Substitutions in a minibinder against the KH-like domain of Der

The target was the KH-like domain of the GTPase Der from Francisella tularensis subsp. mediasiatica.

Target sequence: KKITTADATCLMQLAVEAHSLPMVGKFRIKLKYAHVGGHNPPVIVIHGNQVSRLPNSYKRYLENFFREALDFRGTPIVFEFKQSE

Starting binder sequence: MTDAERARFLYDFYRHFARVFVRRDREGMSHAEIIRDLVRYLRRTGHSGLVADLEDAARLDSDPRDAVKRFIAVVRAQ

Predicted structure:
């Protein structure tokens, strides 16, 4: 059940297209790319600008979107959100 | 479609497309096979009236991601 950075990024983009990022004040939150950052459990790392401002509800939405697409029902997946350099 | 029905459809369609996208590499799916899967999804979920729109989009963009983007734009405009 490996996915590439390109595939992880595509899943992230599809999730944002299905349910747009929220506006948080005047800040523009951007999700830039995603990749696998570890195994057992799988770790999905999402990089972007202003990611500390993502509401927890949106983070859960992204996590659920990935779990459904990757067919990881009942499997723990760890998500990390990092400020892009 | 009402605005609420359209939003529900789009969300469910994107969830399905994401699953097909992940599966495509494992199953060696061609672009045409991906589009056929999406057409079957539209039929089985009661959206046969949108099949022509998806097929039109796929004729204009051979890459399924681009075809889906074009299709979604059509659905949003309805």

All structures and outcomes here were computed, so statements about binding describe modelled interfaces that no experiment has checked.

The first variant, Y11V/A18M, came out far behind the starting design in the prediction. In the binder's first helix, Tyr11 had rested against target Tyr61, and Ala18 against target Phe65. The variant could not be placed reliably on the target, so there were no trustworthy new contacts to explain the loss, and neither substitution could be blamed alone.

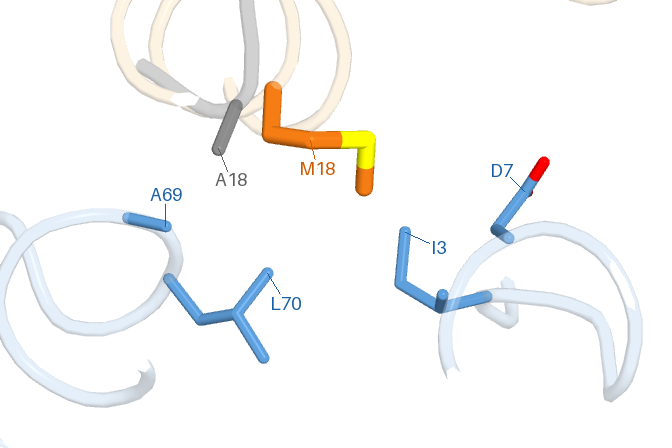
A18M near target Ile3, Asp7, Ala69 and Leu70, with the old binder overlaid on the new pose, the old side chain gray, the new one orange and target residues blue. Only one of the repeated predictions is pictured each time, with dashes for its possible hydrogen bonds; the description keeps to bonds found in a majority of the models.

V22L/D25R, also made from the start, was predicted to boost binding and became the running best. In helix 1, Leu22 kept valine's contacts with target Leu11 and Leu70 while trading Ala69 for Asp7. Binder Asp25 had lacked a steady partner, whereas Arg25 formed a salt bridge with target Asp7. A positive charge beside that carboxylate plausibly helped, though the leucine may have contributed, as may a new hydrogen bond from binder Tyr11 to target Glu68.

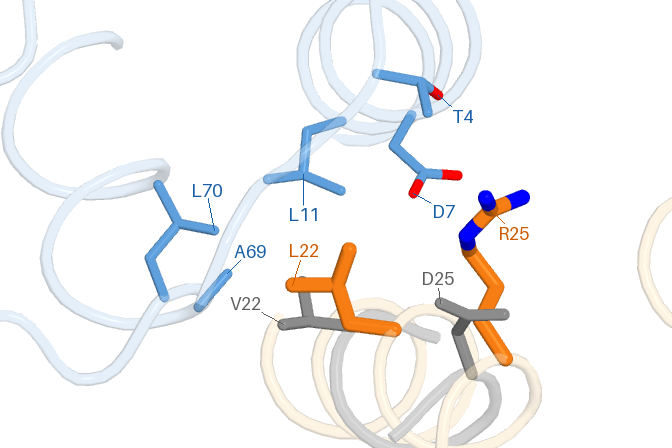
V22L/D25R beside target Thr4, Asp7, Leu11, Ala69 and Leu70.

R19I/K69H fell behind the running best in the prediction and was dropped. Ile19 still touched target Ala69 but lacked arginine's hydrogen bond to the Glu68 backbone, which a hydrocarbon side chain cannot supply. In helix 4, Lys69 had only grazed target Glu17, and His69 found no steady partner. The missing hydrogen bond was one possible cause, but it was not isolated.

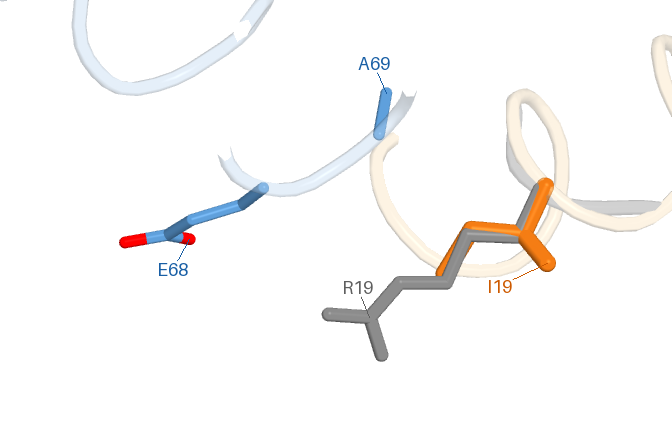
R19I beside target Glu68 and Ala69.

With R15V/A18G, the design came out ahead in the prediction, and both substitutions were carried forward. Val15, in helix 1, gave up arginine's salt bridge to target Glu68 but stayed against that residue and also reached Phe65. Binder Ala18 had contacted target Leu11 and Phe65, while Gly18 merely brushed Leu11 and Leu14. A compact hydrophobic group may have suited the Phe65 ring, although valine's share could not be separated from glycine's.

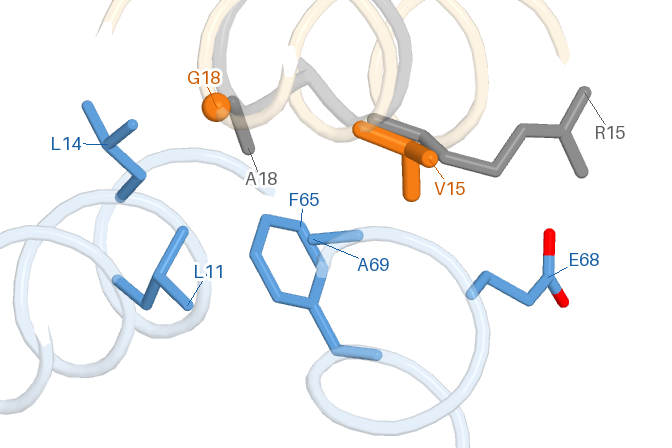
R15V/A18G among target Leu11, Leu14, Phe65, Glu68 and Ala69.

L10V/F21L was predicted to boost binding slightly, making it the new running best. Both substitutions shrank hydrophobic side chains in helix 1. Val10 settled against target Ala18, which leucine had only skimmed, while Leu21 replaced phenylalanine's contact with target Cys10 by light touches on Cys10 and Leu14. Binder Lys69 and Arg76 also gained contacts at target Glu17 and Ala18, respectively, suggesting a small adjustment in fit.

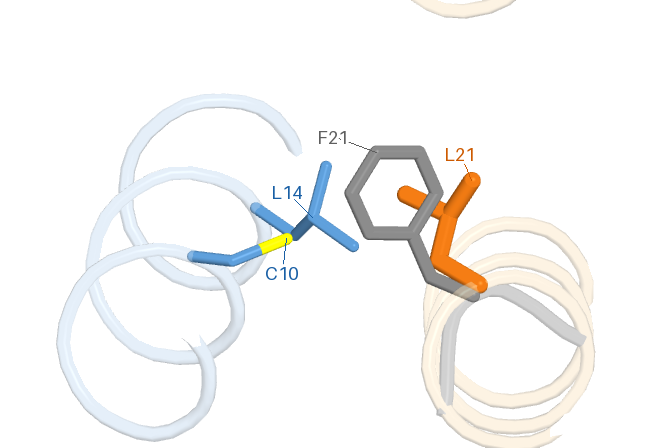
F21L beside target Cys10 and Leu14.

R25K/R65I left predicted binding about level and was not kept. Lys25 preserved the salt bridge to target Asp7 and added a hydrogen bond to Thr4. In helix 4, Ile65 just grazed target Cys10, losing arginine's hydrogen bond to Gln13 and salt bridge to Glu17. Those links were either dispensable or offset by the lysine.

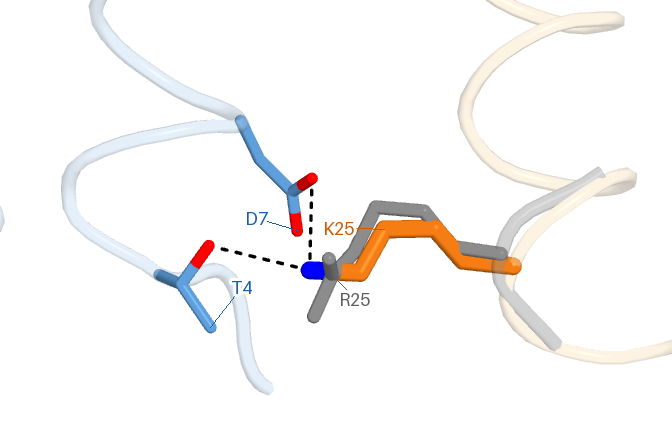
R25K beside target Thr4 and Asp7.

For R65K/K69A, the prediction was essentially unchanged, and the running best stood. Both helix 4 salt bridges to target Glu17 disappeared, along with the hydrogen bond to Gln13, leaving only faint contacts. Binder Arg19 gained a salt bridge to target Asp71, perhaps compensating, though it also approached the positively charged Arg73.

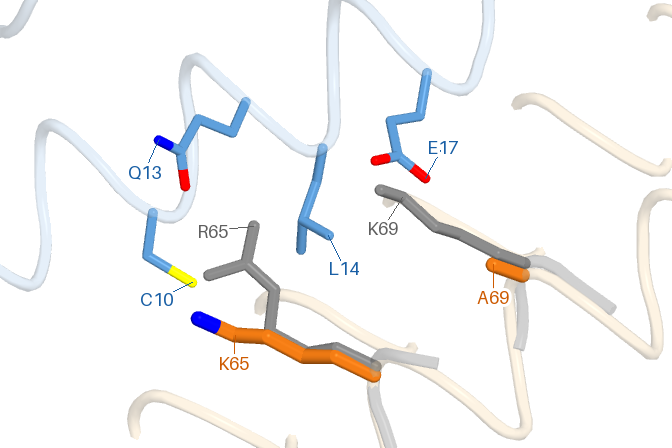
R65K/K69A facing target Cys10, Gln13, Leu14 and Glu17.

R19K/R25N came out roughly even in the prediction and was set aside. Lys19 exchanged the hydrogen bond to the target's Glu68 backbone for a salt bridge with Asp71. Asn25 made the opposite kind of trade, holding target Asp7 by a hydrogen bond instead of a salt bridge. Each position retained a polar partner, which may explain the tie.

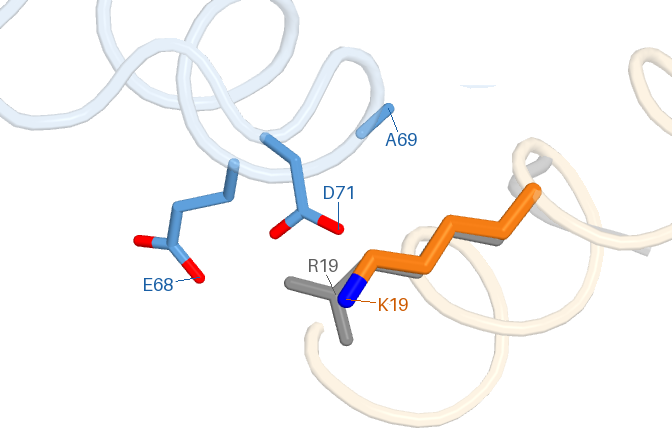
R19K beside target Glu68, Ala69 and Asp71.

Y14H/G18M made little difference to predicted binding and was not adopted. In helix 1, histidine's ring covered the same target residues as tyrosine's: Leu14, Glu17, Ala18 and Phe65. Met18 reached well beyond glycine to lie against target Cys10, Leu11, Leu14 and Ala69. Losses elsewhere may have cancelled any benefit, since binder Leu22 left target Leu11 and binder Lys69 lost its salt bridge.

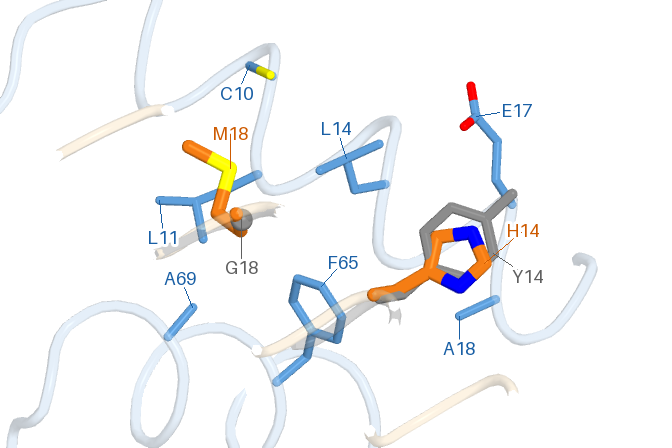
Y14H/G18M among target Cys10, Leu11, Leu14, Glu17, Ala18, Phe65 and Ala69.

V15Y/R65N was predicted to diminish binding sharply and was discarded. Tyr15 lay against target Glu68 and Ala69 and hydrogen-bonded to the Glu68 backbone, but valine's contact with Phe65 was gone, and binder Tyr11 lost its hold on Glu68. Asn65 kept neither of arginine's polar links. Because other replacements of binder Arg65 had been tolerated, the bulky tyrosine seemed the likelier cause.

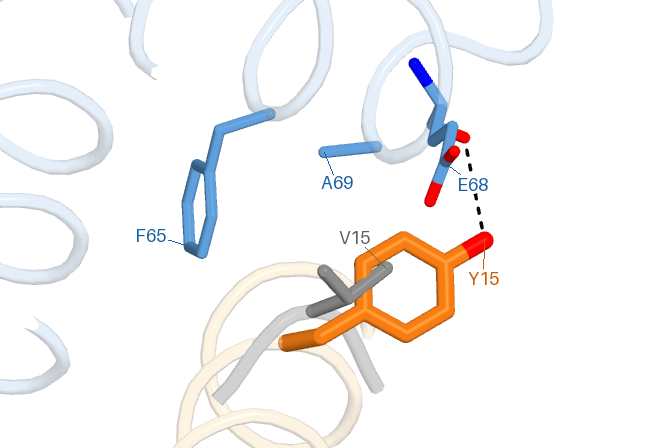
V15Y beside target Phe65, Glu68 and Ala69.

The prediction put Y11M/R19T behind the running best, which stayed in place. Met11 retained target Tyr61 and reached Ala18 and His19, but gave up tyrosine's contacts with Phe65 and Glu68, including the hydrogen bond. Thr19 stayed against target Ala69 without bonding to the Glu68 backbone. Losing both hydrogen bonds might have mattered, but the contacts alone did not settle the cause.

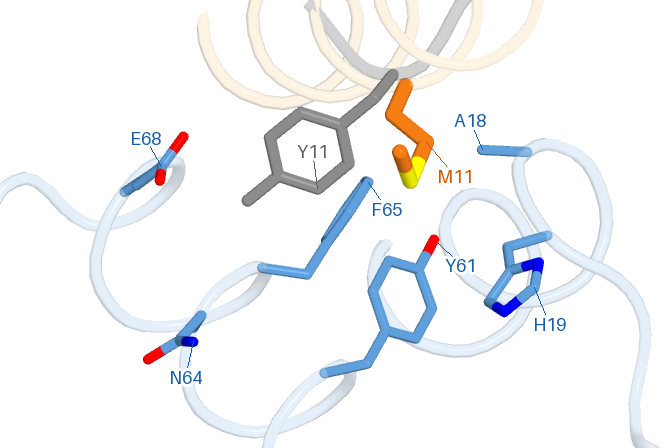
Y11M among target Ala18, His19, Tyr61, Asn64, Phe65 and Glu68.

H16F/D61E had no appreciable effect on predicted binding and was not retained. Binder position 16 lay in helix 1 and position 61 in a loop. Neither engaged the target steadily before or after, which fitted the outcome.

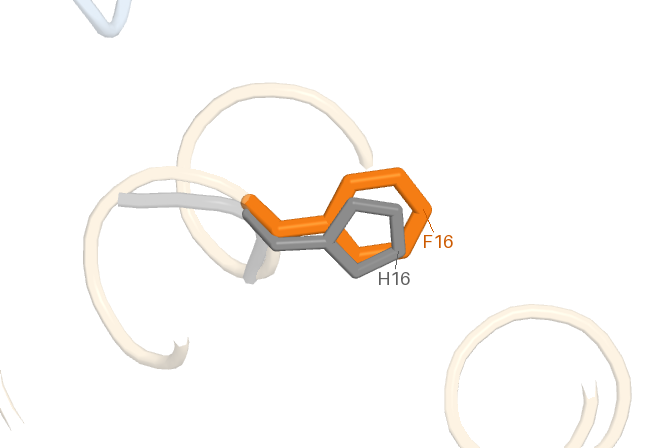
H16F, with no target residue near enough to be drawn.

Y11G/R19K finished about level in the prediction and did not replace the running best. Gly11 only brushed target Ala18 and Phe65, losing tyrosine's ring contacts and hydrogen bond, while Lys19 kept just the contact with target Ala69. The contacts did not explain this tolerance. Both hydrogen bonds to Glu68 vanished here too, so their loss alone could not account for Y11M/R19T.

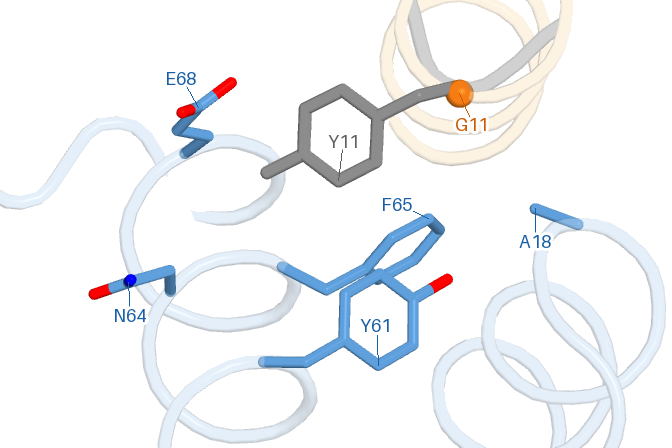
Y11G near target Ala18, Tyr61, Asn64, Phe65 and Glu68.

G18Y/R76K was predicted to diminish binding and was dropped. In helix 4, Lys76 preserved arginine's hydrogen bonds to the target backbone at Glu17 and Ala18. Where glycine had hardly touched, Tyr18 pressed against target Leu11, Leu14, Ala69 and Leu70, while binder Tyr11 switched hydrogen-bond partners and Arg19 left target Ala69. The rigid ring may have disturbed the fit more than flexible methionine had, though the lysine could not be excluded.

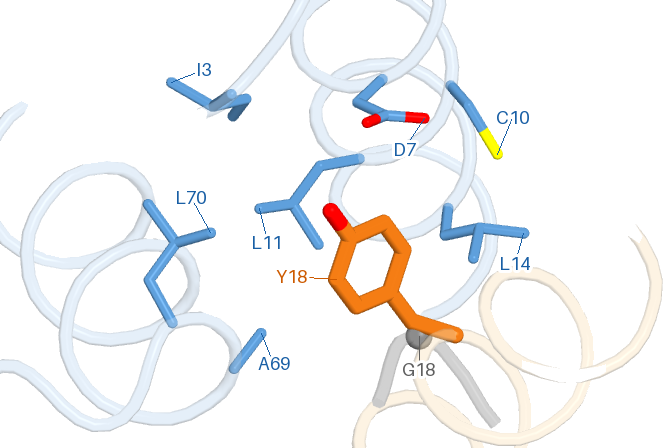
G18Y among target Ile3, Asp7, Cys10, Leu11, Leu14, Ala69 and Leu70.

The best design overall carried L10V/R15V/A18G/F21L/V22L/D25R. It came out far ahead of the start in the prediction, with a confidently modelled interface.

Final binder sequence: MTDAERARFVYDFYVHFGRVLLRRRREGMSHAEIIRDLVRYLRRTGHSGLVADLEDAARLDSDPRDAVKRFIAVVRAQ

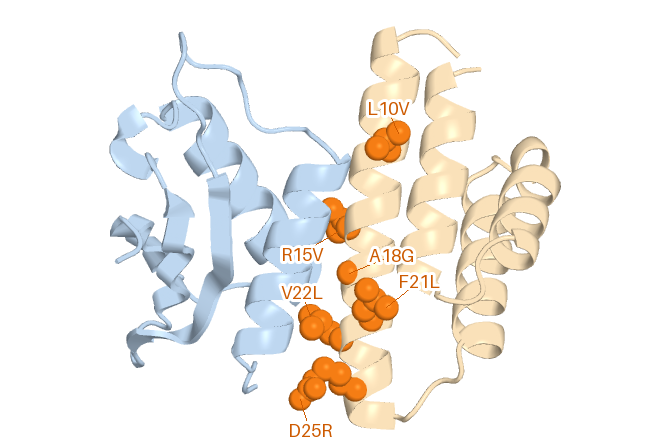
The whole final complex, with the target pale blue, the binder pale orange and side chains that differ from the start as orange spheres.

For this target, the predictions favored a largely hydrophobic face on binder helix 1: Val10 against target Ala18, rings at positions 14 and 17 over target Leu14, compact Val15 against target Phe65, and Leu22 against target Leu11. Binder Tyr11 covered target Tyr61 and Phe65, although replacing it gave mixed results. Around that face, they favored a positive or hydrogen-bonding side chain at position 25 for target Asp7, and arginine or lysine at position 19. Helix 4 added polar links around target Glu17 through Arg65, Lys69 and Arg76, the first two apparently replaceable. The choices to avoid, each inferred from paired substitutions, were tyrosine at binder position 15 or 18, isoleucine or threonine at 19, and valine or methionine at 11.